The target is a CdiA C-terminal tRNase domain-containing protein from Variovorax sp. WS11.

Target sequence: MSECYGVRLVRIDSKGDEKSPDFVIAEGPNAGMTVDFMFSVDTAYAGTHMNRNFLRSPGDRLAMFNRLNDHLAKADIVPLNFRNLTLENQEHLMEIINQLPPAVRTQLLIIR

Starting minibinder: SRELRRYRRYALYLMRIAYEILARKGEKPEIERELREKYRKIAPEDPSERRILEKALEEVLEEFR

This is the structural model for those sequences.
């Protein structure tokens, strides 16, 4: 995705560093901010697998928070691809999102 | 800004503790008690850094009130 929400993104060549964010915003008021996407999937099978194990227990909520935290620590902006989540899973994830302090929530962009 | 990033790191750290308590079926008063105790244990000596942590603590506590 070279564009998201009307901004131009430039891919970061991490050279195999998985802790590196995927993109940087190239221009505009947010130029220089790093971006890392969550819930992007390449196939219907990967999407089905992701949704089947999503938020089924209290331990799953802690695990999802930890995944979210890893992305939030890595990048300035973390777009969440809700289109790949079932409506039930979107609702459960929003419960976590709505508990985040406002200054952390501004890192998240929900893609519907 | 560097202040915002430090605030976010503190807030997320405290949120993780809250979610760990919820995962073991702890209650909201336990969350407040534990977060305040953690603050006392990790509060930095530098006043400006301490104020950032305090802001994060109060905002996280508000989310579990």
């Amino acid at each position: 995705m070279s564009e998201c929400y009307g901004v131009r993104l430039v891919r970061i060549d991490s050279k195999g560093d998985e802790k590196s964010p995927d993109f940087v915003i190239a221009e505009g008021p947010n130029a220089g901010m790093t971006v890392d996407f969550m819930f992007s999937v390449d196939t219907a099978y990967a999407g089905t697998h992701m949704n089947r194990n999503f938020l089924r227990s209290p331990g799953d909520r802690l695990a999802m928070f930890n995944r979210l935290n890893d992305h939030l620590a890595k990048a300035d902006i973390v777009p969440l691809n809700f289109r790949n989540l079932t409506l039930e899973n979107q609702e459960h994830l929003m419960e976590i999102i709505n508990q985040l302090p406002p200054a952390v929530r501004t890192q998240l962009l929900i893609i519907r | 800004s560097r202040e915002l990033r430090r605030y976010r790191r503190y807030a997320l750290y405290l949120m993780r503790i809250a979610y760990e308590i919820l995962a073991r079926k702890g209650e909201k008063p336990e969350i407040e008690r534990e977060l305040r105790e953690k603050y006392r244990k990790i509060a930095p000596e530098d006043p400006s850094e301490r104020r950032i942590l305090e802001k994060a603590l109060e905002e996280v506590l508000e989310e579990f009130r």

All structures and effects on binding here are computed predictions, not measurements.

What does E63W do in the binder's third helix? It badly underperforms the starting design, our first reference, in silico. Glu63 rests against the target's Gln99, and with tryptophan there the model finds no reliable placement for the binder. The large ring may not fit.

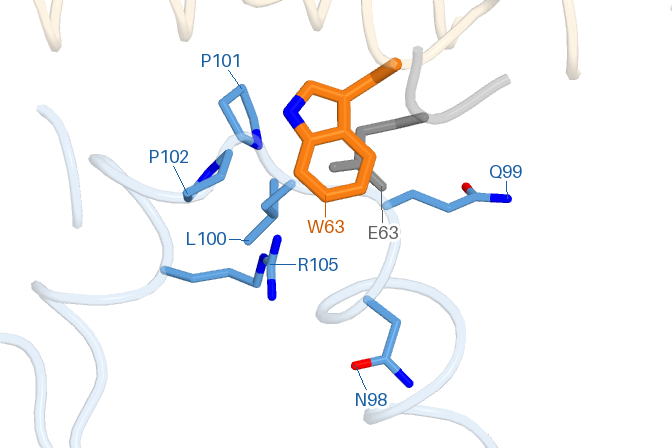
E63W near target residues Gln99 and Pro101, with the old side chain in gray, the new one in orange and the target in blue. Dashes in these pictures mark polar contacts in a single prediction; some don't hold up in repeat predictions, and the text doesn't count them.

How do R5E and A23K fare in the first helix? This candidate underperforms in silico. Arg5's salt bridge to target Asp76 and Ala23's contact with target Leu62 both disappear, and the binder sits differently. Glu5 would plausibly repel that aspartate, but either mutation could be responsible.

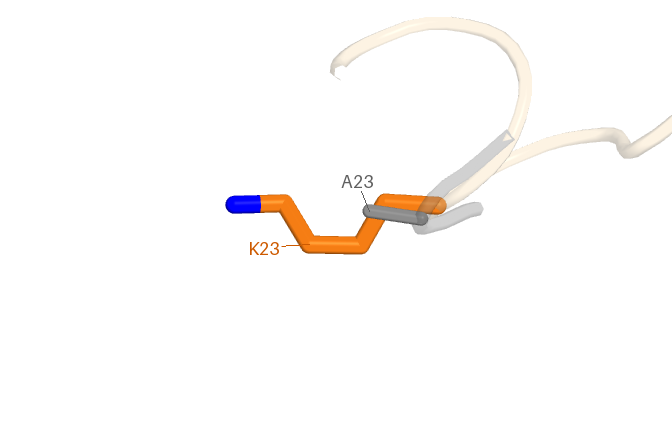
A23K, with the old binder laid onto the new pose and no target residue close enough to draw.

What happens with L12A? The candidate underperforms by a wide margin in silico. Leu12, in the first helix, nestles among the target's Phe65, Asn69, Leu72 and Val104. Alanine is probably too short to fill this largely hydrophobic patch, and no convincing complex emerges.

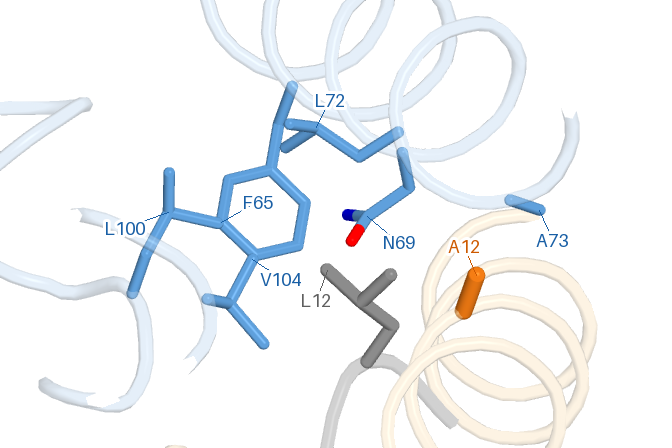
L12A among target residues Phe65, Asn69, Leu72 and Val104.

And the pair Y19L and A23L? In silico, it severely underperforms. Tyr19 lies against the target's Leu62 and Phe65 and hydrogen bonds to its Gln99, while Ala23 meets the same leucine. With both replaced, the binder's position becomes uncertain, perhaps through loss of the aromatic ring or crowding at 23.

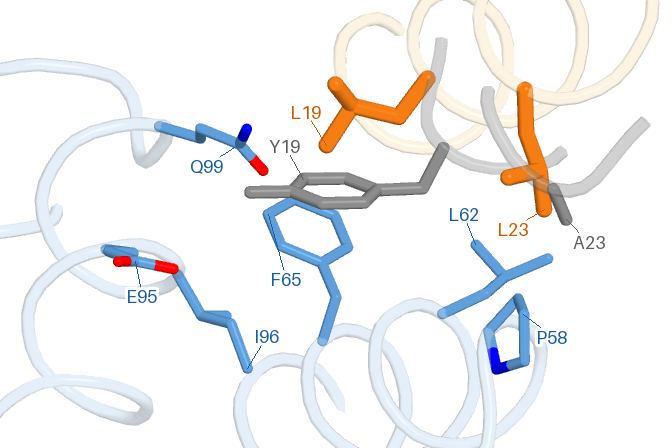
Y19L and A23L with target residues Leu62, Phe65 and Gln99.

What about E59L with E63D in the third helix? This pair also underperforms heavily in silico. Glu59 only grazes the target's Pro101 and Pro102, while Glu63 leans on its Gln99. Aspartate keeps the charge with less reach, and leucine removes a charge. No dependable pose remains to show which matters.

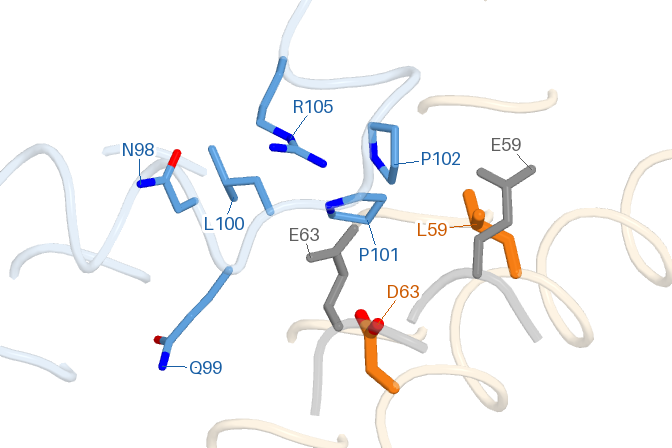
E63D and E59L near target residues Gln99, Pro101 and Pro102.

How does R16Y compare? It greatly underperforms the reference in silico. Arg16, in the first helix, lies along target Phe65, yet an aromatic replacement leaves the binder without a credible placement. A flexible, positive side chain may suit this spot better than a rigid ring.

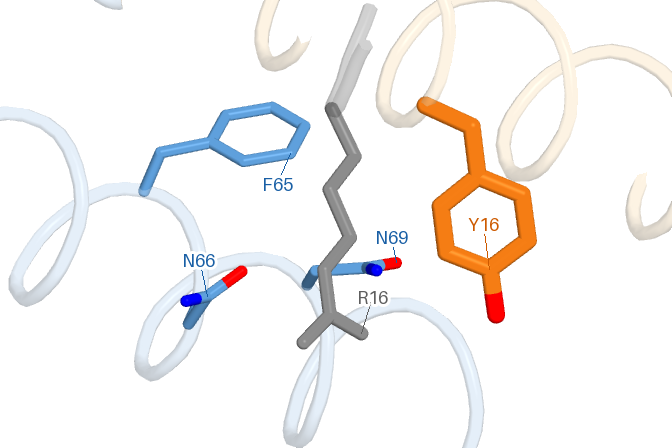
R16Y laid onto the earlier design's pose, near target residues Phe65, Asn66 and Asn69.

What comes of enlarging two first-helix residues with A11I and M15W? The candidate underperforms in silico. Ile11 makes firmer contact with target Pro101 than alanine does, and Trp15 keeps methionine's contacts with the target's Phe65, Gln99 and Pro101 but misses its Leu100.

Elsewhere, binder Leu12 trades target Phe65 for Ala73, and binder Arg16 gains a salt bridge to target Asp70. The binder's Glu20 and Glu63 lose the target's Leu62 and Gln99, respectively. The added bulk seems to disturb the wider fit.

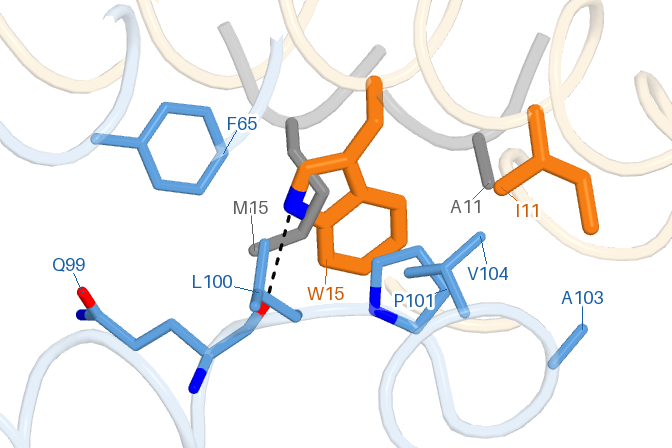
M15W and A11I with target residues Phe65, Gln99, Leu100 and Pro101.

What if M15W comes with R5E instead? This combination underperforms sharply in silico, with no trustworthy pose. It removes the salt bridge to target Asp76 and replaces a pliable methionine with a stiff ring. The costs may add up, though neither mutation is tested alone.

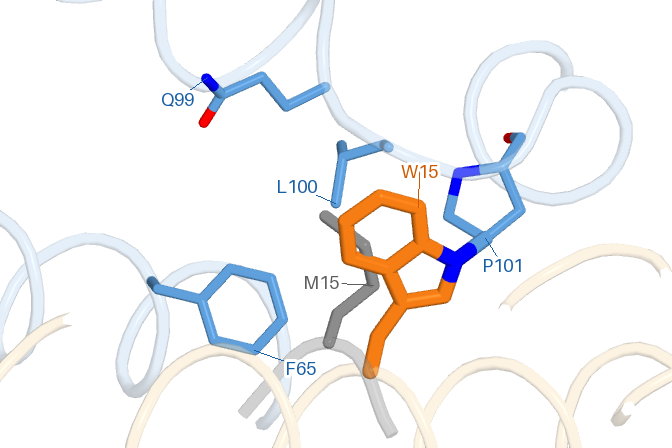
M15W beside target residues Phe65, Gln99, Leu100 and Pro101.

Where do Y19F and A23D lead? The candidate outperforms the starting design in silico and becomes the reference. Phe19 gives up the hydrogen bond but keeps an aromatic ring against the target's Leu62, Phe65 and Gln99, and also reaches its Arg61. Binder Glu63 picks up target Pro101.

Asp23 still touches target Leu62, although it brings a like charge near target Asp60. Better ring packing may outweigh that repulsion, but the two mutations cannot be credited separately.

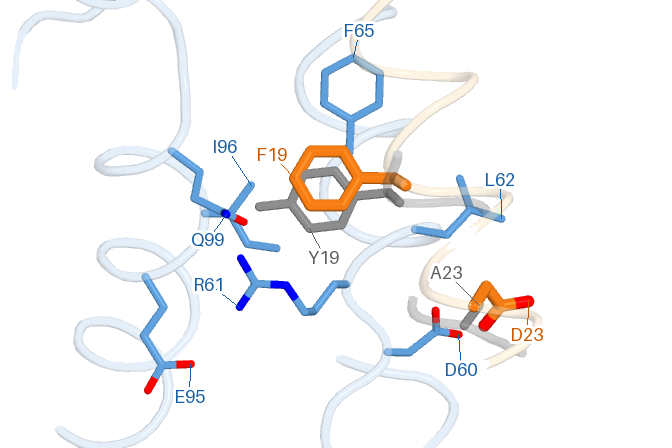
Y19F and A23D with target residues Asp60, Arg61, Leu62, Phe65 and Gln99.

What is the effect of K25G, in a binder loop? It outperforms in silico, joining Y19F and A23D in the new reference. Neither lysine nor glycine holds a lasting contact with the target, so contacts do not explain the gain. Glycine may ease the turn after the first helix.

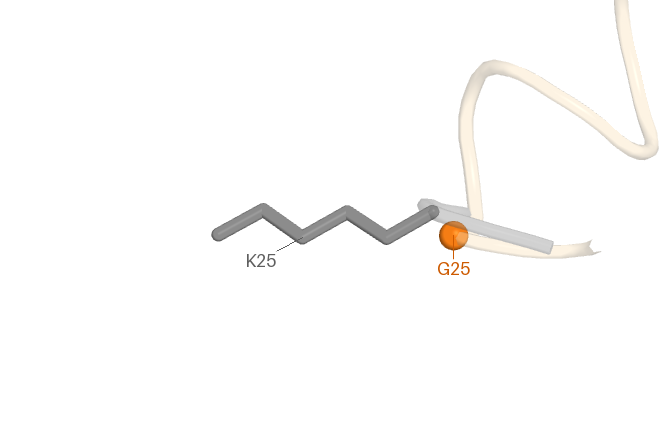
K25G, with no target residue close enough to draw.

How about E59D with E63G? The candidate performs on a par with the reference in silico and is not kept. In the reference, Glu63 contacts the target's Gln99, Leu100 and Pro101, with a backbone hydrogen bond to that glutamine, which Gly63 merely brushes. The binder's Asp59 and Val60 settle against target Pro101, possibly compensating.

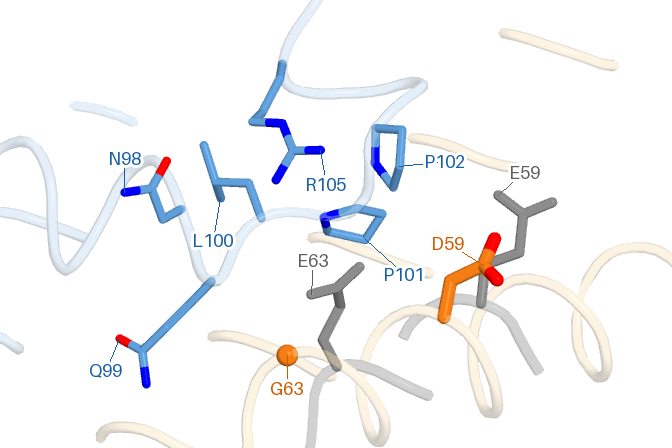
E63G and E59D near target residues Gln99, Leu100 and Pro101.

And E63G with R9K? In silico it is again about level, so the reference stays. Binder position 9 has no stable target contact either way. Gly63 retains the backbone hydrogen bond to target Gln99 while shedding the other contacts, suggesting that the glutamate side chain is dispensable.

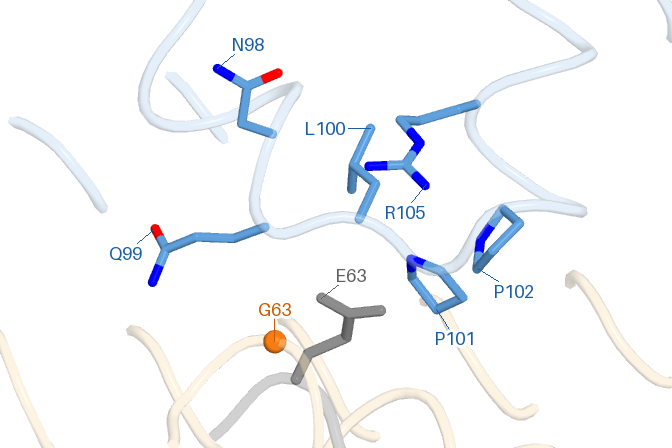
E63G beside target residues Gln99, Leu100 and Pro101.

What do R8K and V60E do together? They underperform drastically in silico, leaving the pose unresolved. Arg8 hydrogen bonds to the target's Thr106 and Ala103 backbone and rests on its Gln107, an arrangement lysine may be unable to copy. Val60 skims target Pro101, so a charge there could also hurt.

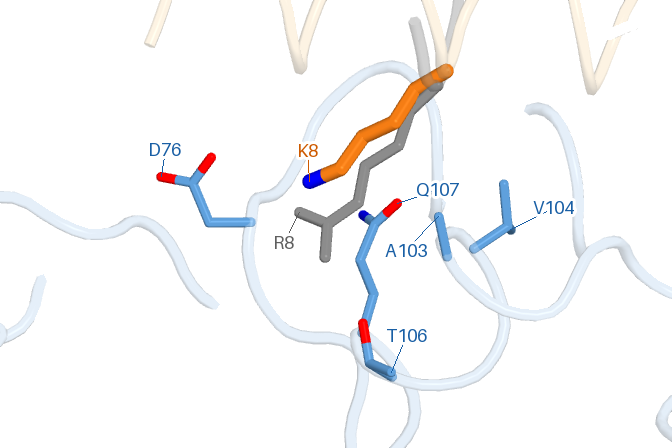
R8K with target residues Ala103, Thr106 and Gln107.

Does the charge reversal R6E matter? It roughly matches the reference in silico and is not carried forward. Neither side chain engages the target consistently, which probably explains the tolerance at this first-helix position.

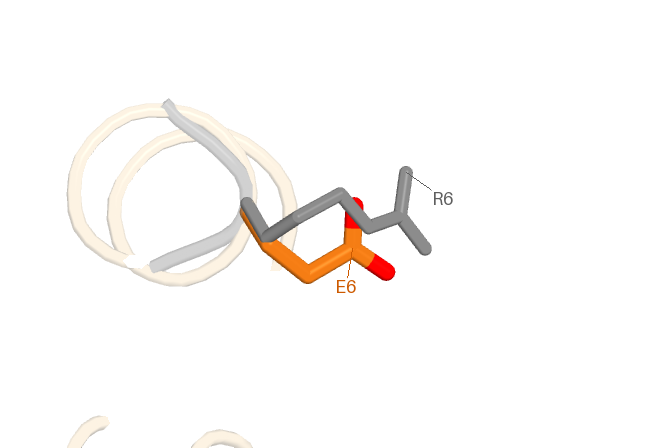
R6E, with no target residue near enough to show.

What follows from A11L and L12F? The candidate strongly underperforms in silico, with no reliable placement. Ala11 sits at the edge of contact with the target's Pro101 and Val104, and Leu12 fits against its Phe65, Asn69 and Leu72. Enlarging both probably overfills the space.

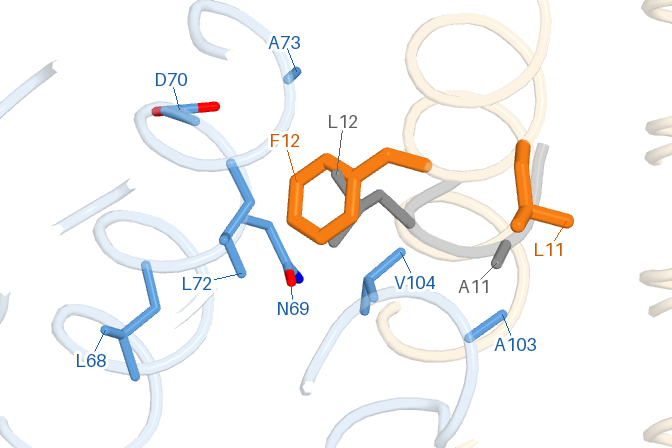
L12F and A11L near target residues Asn69, Leu72 and Val104.

How does the loop mutation E27D turn out? It is about even with the reference in silico and is not adopted. The charge is unchanged, and neither residue makes a persistent target contact.

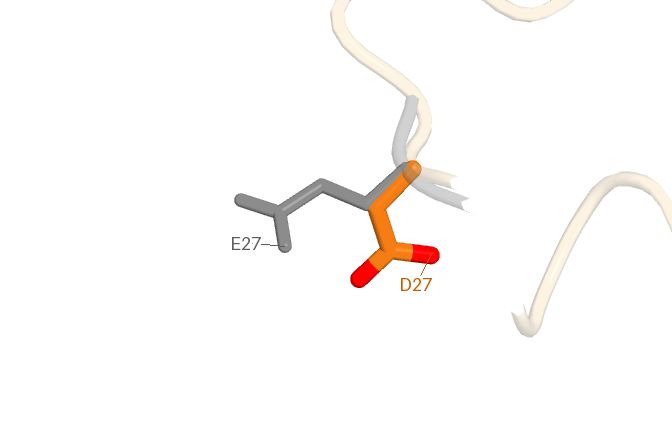
E27D, with no target residue near enough to show.

The best design carries Y19F, A23D and K25G. It far outperforms the start in silico and has a confidently predicted interface.

Final sequence: SRELRRYRRYALYLMRIAFEILDRGGEKPEIERELREKYRKIAPEDPSERRILEKALEEVLEEFR

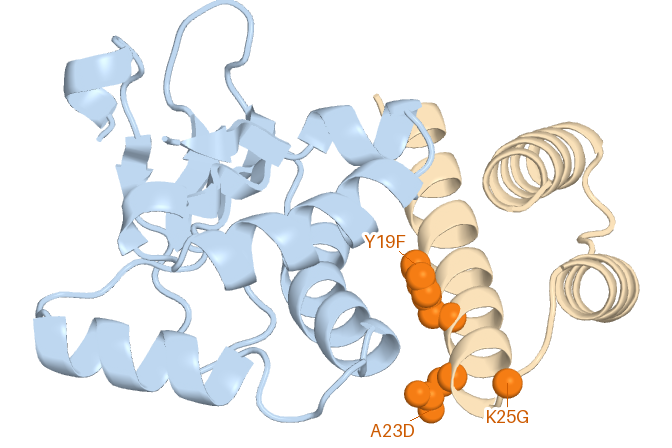
The final complex, with the target in pale blue, the binder in pale orange and side chains that differ from the start as orange spheres.

The predictions favor a binder whose first helix presents a well-fitted hydrophobic face around target Phe65. That means leucine at 12 against the target's Asn69 and Leu72, flexible methionine at 15 against its Gln99 to Pro101 stretch, and phenylalanine at 19 against its Leu62 and Ile96. Binder arginines flank this core: Arg5 pairs with target Asp76, Arg8 hydrogen bonds to target Ala103 and Thr106, and Arg16 lies along target Phe65.

At the edges, binder Tyr7 meets target Ala103, Glu20 and Asp23 meet target Leu62, and Glu63 and Phe64 meet target Gln99. Glycine is favored at binder position 25 and tolerated at 63.

The predictions argue against alanine at 12, tyrosine at 16 and tryptophan at 63. On the less direct evidence of paired mutations, they also discourage extra bulk at 11, 12 and 15, losing the ring at 19, and replacing the arginines at 5 and 8.